The target is the acyl carrier protein from Pseudomonas.

Target sequence: MIMETLEQRVKRVVASELAVDLAQIGNQDSFVGNLGADSLARVELVTALETEFELTIPDDQADSLQTVQQVIDYLRQASEQAVPA

Starting minibinder sequence: SALYEEVRAAISSDDPESRDFVEKVIGSLIRFAKRSGDEEGYEFLKVILGKHDRAAAARRLANAITEEEMREFERIFTRVARAKEEDERRKRQ

Predicted starting complex, target first:
Amino acid sequence: MIMETLEQRVKRVVASELAVDLAQIGNQDSFVGNLGADSLARVELVTALETEFELTIPDDQADSLQTVQQVIDYLRQASEQAVPA
Amino acid sequence: SALYEEVRAAISSDDPESRDFVEKVIGSLIRFAKRSGDEEGYEFLKVILGKHDRAAAARRLANAITEEEMREFERIFTRVARAKEEDERRKRQ
Repeated sequence: MIMETLEQRVKRVVASELAVDLAQIGNQDSFVGNLGADSLARVELVTALETEFELTIPDDQADSLQTVQQVIDYLRQASEQAVPA
Repeated sequence: SALYEEVRAAISSDDPESRDFVEKVIGSLIRFAKRSGDEEGYEFLKVILGKHDRAAAARRLANAITEEEMREFERIFTRVARAKEEDERRKRQ
């Protein structure tokens, strides 16, 4: 059913929002230090992730998501805690 | 409001802690404005945060945010912040 991995989905959104080459995104890349995000870009990235994954990220969690891997880890944990209806 | 006054004071400061505070508060309000349907608030708060980003890079330029923009910022910030506080109270019932 799912044709795209979690990592692939996250990197696709990051590439789109930060206008960077998907192939150049490393999992340990920081949005600010490696991918060039300013404050607005980070806010828009979180918003895009919420839309893509159809969830709301609490403010304190959103503040802690500084790297691609941290986003992947958060979303993996969030999907594991959600029980399918 | 007290939150507005804290953000207003921090927005004019160059220290990393003040910049972090502004980003977190305004970013939180941007996200709430979008999901609550306040399109005007969403768009305007993005303008302010974008200008704050640029001002941090070029602080030697005075008055990056105009007095007119600051007045509108107060109006919109207060509206969105109040709505967010009310929403959070409802979810705790």

All structures and binding effects described here were computed with a model, and none was measured.

## Round 1: I30A+R31E

The predicted affinity of the I30A+R31E variant came out behind that of the starting design. In the binder's second helix, one mutation trimmed a hydrophobic side chain and the other reversed a positive charge. Neither design could be placed on the target with confidence, so the loss could not be traced to a contact.

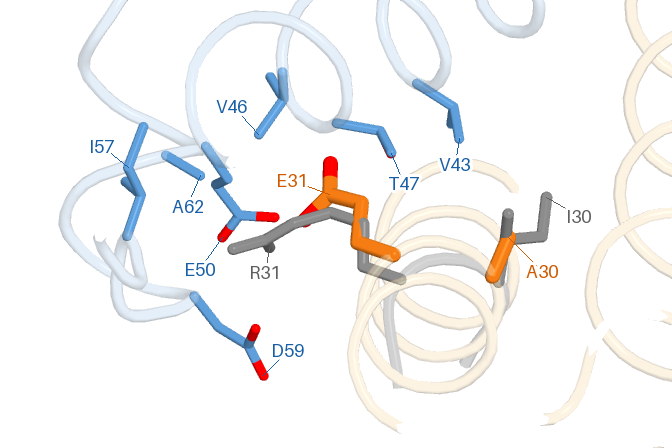
I30A+R31E, with old side chains in gray, new ones in orange and target residues, including V43, E50 and D59, in blue. The close-ups each come from a single predicted structure, whose polar contacts are dashed; some don't hold up in repeat predictions, and the text doesn't count them.

## Round 2: I30V+R31Q

As a result of I30V+R31Q, predicted affinity decreased. These were milder changes, since valine keeps isoleucine's branched shape and glutamine is polar but neutral. The loss suggested that the bulk of I30, the arginine at 31 or both mattered, though there was no reliable pose to check.

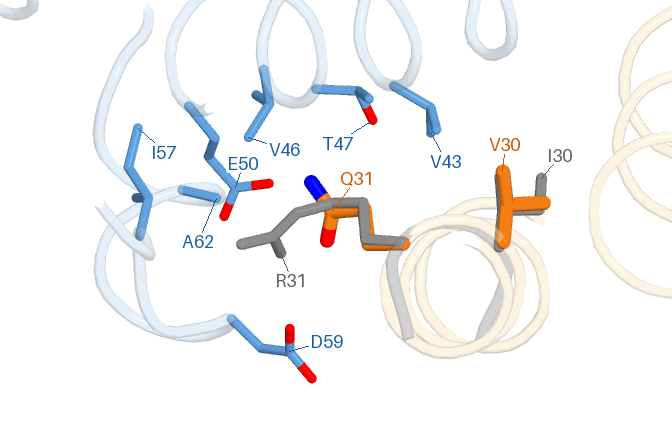
I30V+R31Q, with target residues including V43, V46, E50 and D59.

## Round 3: N63G+A81E

Against the starting design, N63G+A81E tied on predicted affinity and was not kept. Glycine can loosen the binder loop at position 63, while glutamate added a negative charge to helix 4. The binder's placement remained uncertain.

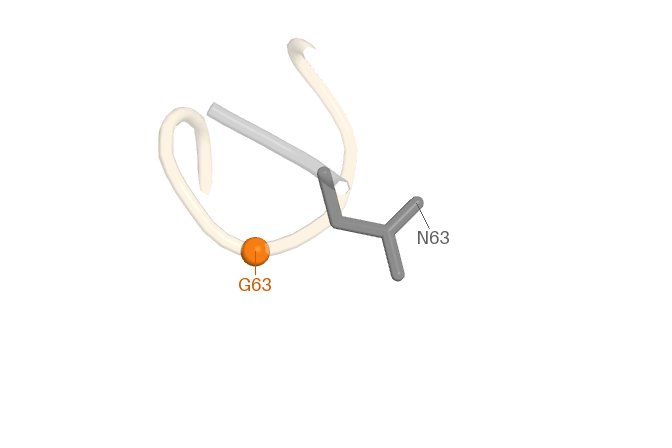
The binder's N63G site, with no target residue close enough to be drawn.

## Round 4: E23P+R31M

With E23P+R31M, the binder ended up binding worse in the model. Proline tends to disrupt a helix, here helix 2, and methionine keeps much of arginine's length without its charge. Either could have been responsible, and no dependable contacts were available to separate them.

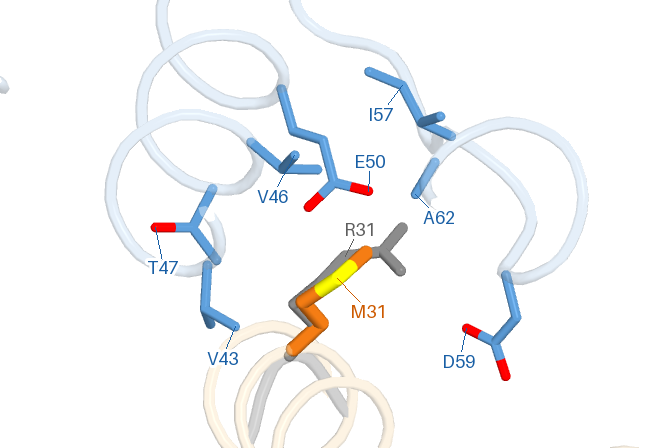
R31M, with target residues including V46, E50, I57 and D59.

## Round 5: D53W

A helix 3 mutation, D53W, weakened predicted binding to the target. It replaced a short, acidic side chain with a large aromatic one. The pose was unresolved, but crowding and the loss of a hydrogen bond acceptor were both plausible causes.

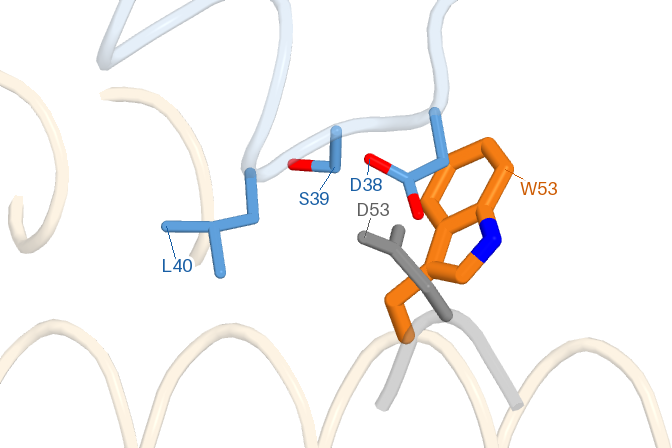
D53W, with target residues D38, S39 and L40.

## Round 6: D53N

The D53N change seemed to do little to predicted binding, and the starting design remained the current lead. Asparagine is about the size of aspartate and still accepts hydrogen bonds. Even without a settled pose, the tie suggested that the negative charge at binder position 53 was dispensable.

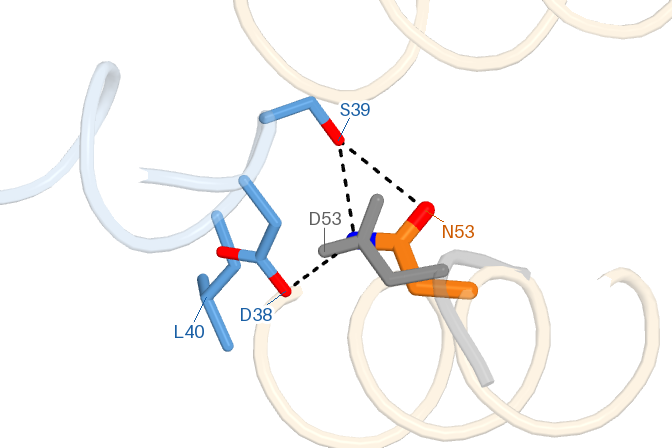
D53N beside the target's D38, S39 and L40.

## Round 7: R35F+D53R

Set against the current lead, R35F+D53R fell behind in computed affinity. The binder traded a positive charge on helix 2 for an aromatic ring and gained a long, positive side chain on helix 3. With two changes and no trustworthy pose, neither could be singled out.

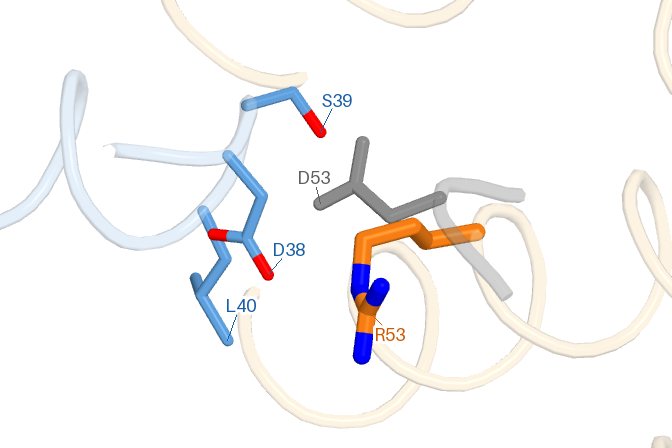
D53R, with target residues D38, S39 and L40.

## Round 8: K24R

After K24R, predicted affinity held about level, so the lysine stayed. Both side chains are long and positive, which may be why this spot on the binder's helix 2 tolerated the swap. The binder still had no clear position on the target.

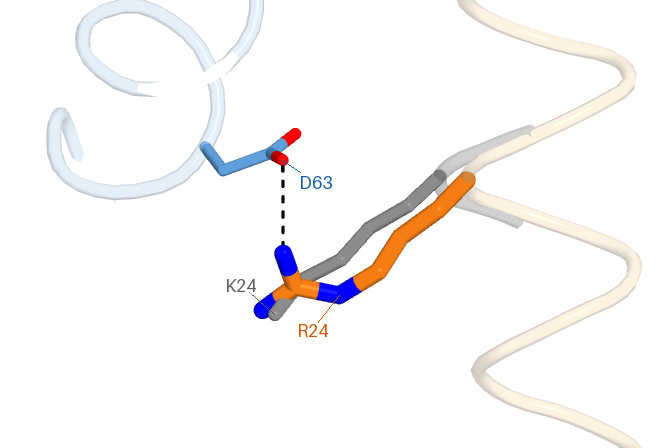
K24R beside the target's D63.

## Round 9: R35N

Against the current lead, the R35N variant lost on predicted affinity. This time the helix 2 arginine was changed alone. Contacts could not be assigned, but asparagine lacks arginine's reach and charge, as did the phenylalanine of round 7, so those features probably counted.

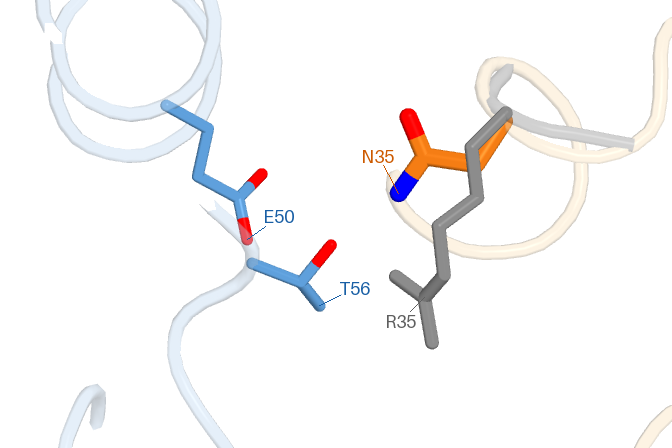
R35N, with target residues E50 and T56.

## Round 10: D53Q

As for D53Q, the binder was predicted to bind about as well as before, and the mutation was left behind. Glutamine offers asparagine's amide on a slightly longer arm. The pose stayed uncertain, but binder position 53 appeared to accept modestly sized polar groups.

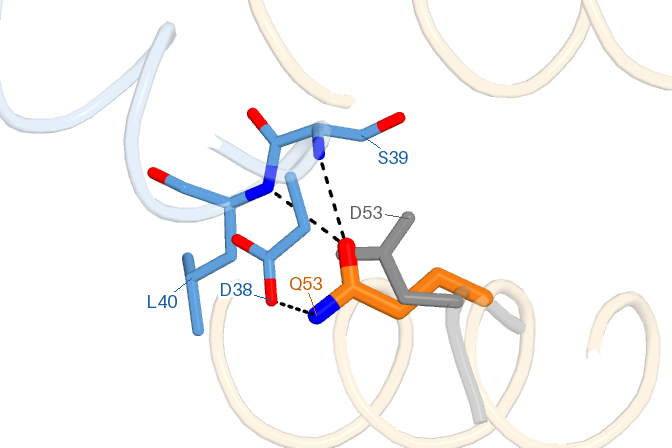
D53Q beside the target's D38, S39 and L40.

## Round 11: R31K

The charge-preserving R31K mutation in helix 2 weakened modelled binding. This isolated binder position 31 and suggested that a positive charge alone was not enough. Arginine's flat guanidinium group can form hydrogen bonds over a wider span than lysine's amine, a possible explanation in the absence of a firm pose.

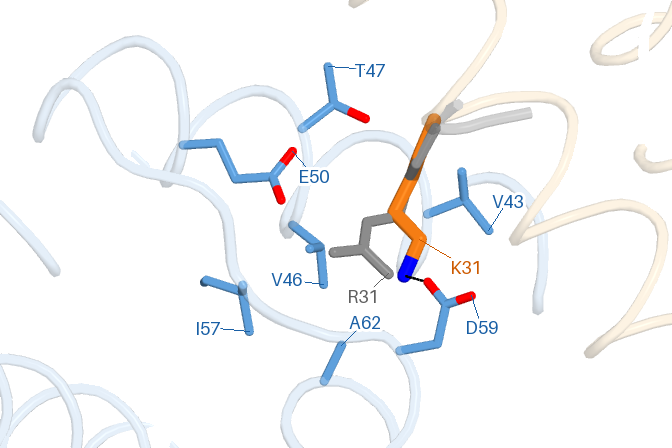
R31K, with target residues including E50, I57 and D59.

## Round 12: K24Y+S28H

The K24Y+S28H change seemed to make little difference to predicted affinity and was dropped. It put two rings about one turn apart on the binder's helix 2. That added surface did not settle the binder into a definite position.

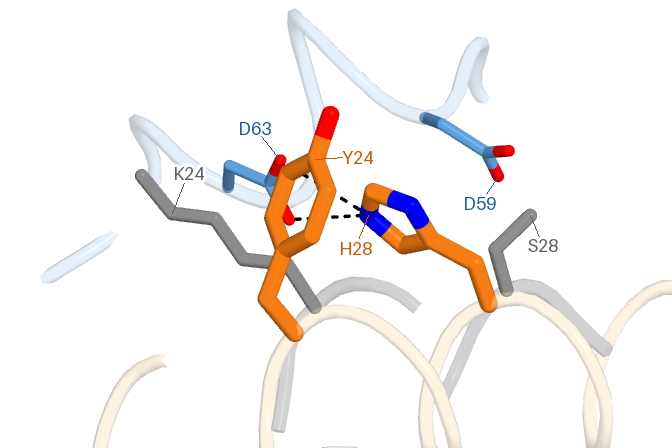
K24Y+S28H, with target residues D59 and D63.

## Round 13: E23R+K24Y

The computed affinity of E23R+K24Y came out about even with the current lead, which was still the starting design. Helix 2 took a charge reversal next to a new aromatic ring. Since neither design docked convincingly, the tie said little about what these positions might do in a formed interface.

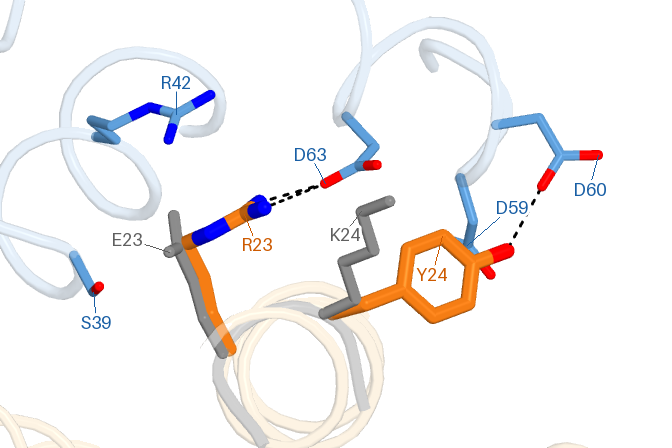
E23R+K24Y, with target residues including S39, R42 and D63.

## Round 14: E6R+N63D

As a result of E6R+N63D, predicted affinity increased, and this variant became the current lead. Neither the binder's new R6, in helix 1, nor its new D63, in a loop, made a consistent contact with the target. The contacts therefore did not explain the gain. The altered charges may have acted on the binder's own fold.

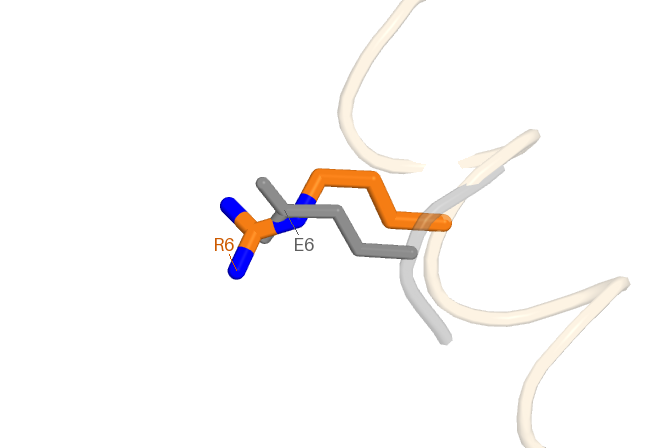
The binder's E6R site, with no target residue close enough to be drawn.

## Round 15: S12G+R59G

Against the new lead, S12G+R59G won on predicted affinity by a wide margin, and both mutations were carried forward. Binder positions 12, in helix 1, and 59, in a loop, had no lasting contact with the target before or after.

Elsewhere, however, the binder's E23 gained a salt bridge to the target's R42. Glycine removes side-chain bulk and permits unusual backbone angles, so one or both mutations may have let the helices sit better against the target.

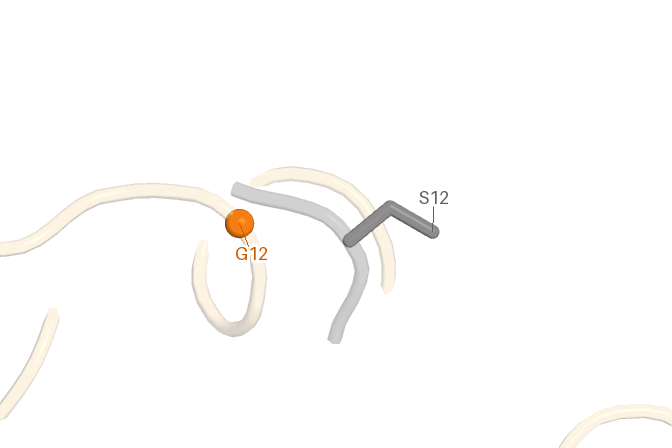
The binder's S12G site, with no target residue near enough to appear.

## Round 16: L49P+D53L

With L49P+D53L, the binder ended up binding far worse in the model. In the current lead, these helix 3 residues shared one patch. L49 rested against the target's S39 and L40, while D53 touched the target's D38 and S39 and hydrogen-bonded to S39 and to the backbone of S39 and L40.

The variant could no longer be placed reliably. Leucine's side chain cannot make those hydrogen bonds, and proline may have distorted the helix, so either mutation could have undone the patch.

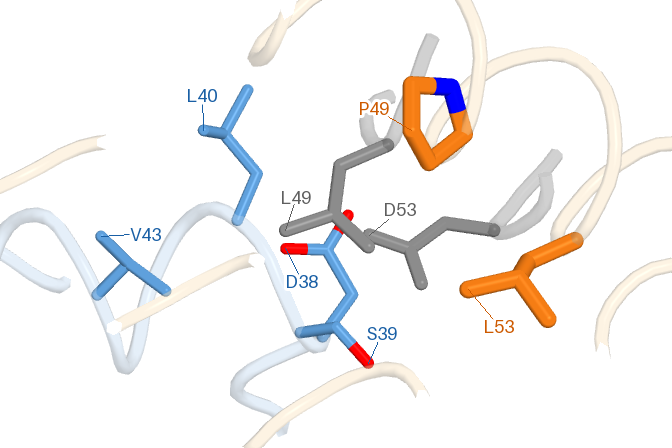
L49P+D53L laid onto the earlier design's pose, with target residues D38, S39, L40 and V43.

## Round 17: K24R

Tried again in the new background, K24R left predicted binding about as it was and was not adopted. The binder's K24 already lay against the target's D63. Arginine kept that contact and added a salt bridge to the same residue. Surface charge pairs compete with water, which may be why the extra bridge brought no clear benefit.

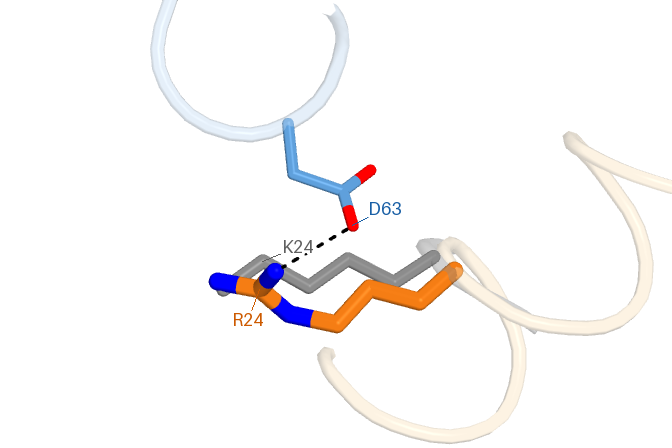
K24R, with target residue D63.

## Round 18: K46Y+D53Y

The K46Y+D53Y change seemed to hurt predicted binding badly. On the current lead's helix 3, K46 leaned on the target's L40 and formed a salt bridge with its E44, while D53 supplied the hydrogen bonds around the target's S39.

With two tyrosines, the pose became uncertain. Losing the charge at 46 could have contributed, as could a bulky ring at 53, which would agree with the D53W result.

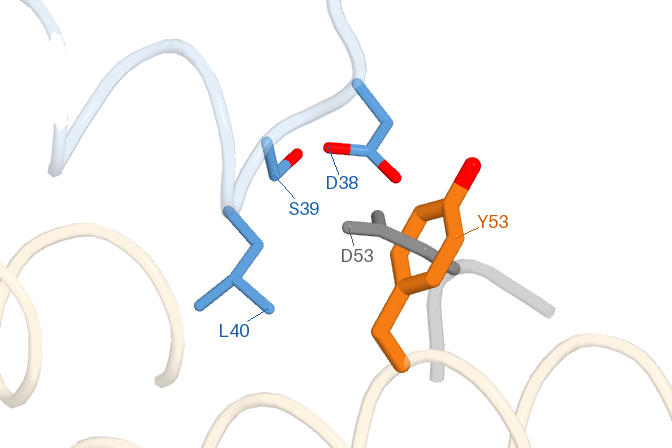
D53Y, with target residues D38, S39 and L40.

## Round 19: K46R

The predicted affinity of the K46R variant came out ahead of the current lead, and the mutation was kept. Like the lysine before it, this helix 3 arginine touched the target's L40 and paired with its E44. The unchanged partners did not explain the gain, though the broader guanidinium group may have met E44 at a better angle or covered L40 more fully.

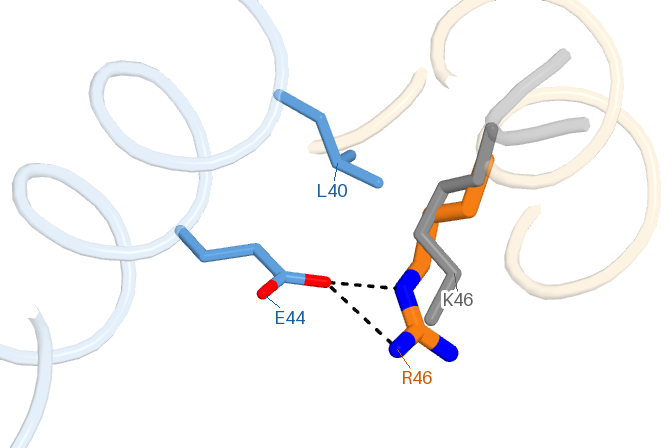
K46R, with target residues L40 and E44.

## The resulting design

The best design was the round 19 variant, carrying E6R+S12G+K46R+R59G+N63D. It was predicted to bind far better than the start, with a confidently modelled interface.

Final sequence: SALYERVRAAIGSDDPESRDFVEKVIGSLIRFAKRSGDEEGYEFLRVILGKHDRAAAAGRLADAITEEEMREFERIFTRVARAKEEDERRKRQ

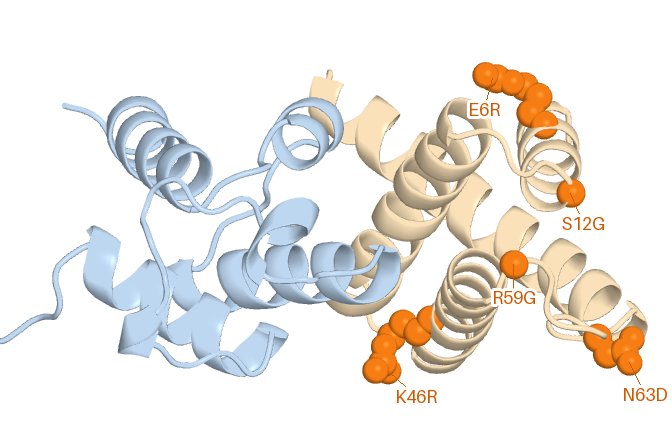
The whole final complex, with the target in pale blue, the binder in pale orange and side chains that differ from the start as orange spheres.

## What this target wants from a binder

The predictions favored positive side chains facing the target's acidic residues, with hydrophobic packing alongside. On binder helix 2, R31 formed salt bridges with the target's E50 and D59, hydrogen-bonded to the backbone of its I57 and lay against its V46. That combination may explain why every variant lacking this arginine lost ground, even the one with lysine. Arginine was also preferred at binder position 35, against the target's T56.

The binder's hydrophobic I30 covered the target's V43, and its acidic E23 engaged the target's S39 and R42, though neither was mutated alone. Binder K34 met target T47 and binder K84 paired with target D59, both untested. Position 24 was more forgiving, with lysine and arginine faring alike.

On binder helix 3, the favored arrangement was arginine at 46 for the target's L40 and E44, leucine at 49 against its S39 and L40, and a compact hydrogen bond acceptor at 53. Aspartate served there despite the like charge of the target's nearby D38, while asparagine and glutamine matched it in the starting background.

The predictions argued against replacing R31 or R35 and against large or greasy side chains at 53. Prolines in the contacting helices also looked risky, although both came paired with another mutation. Finally, positions outside the interface deserved attention, since four of the five retained mutations had no consistent contact with the target.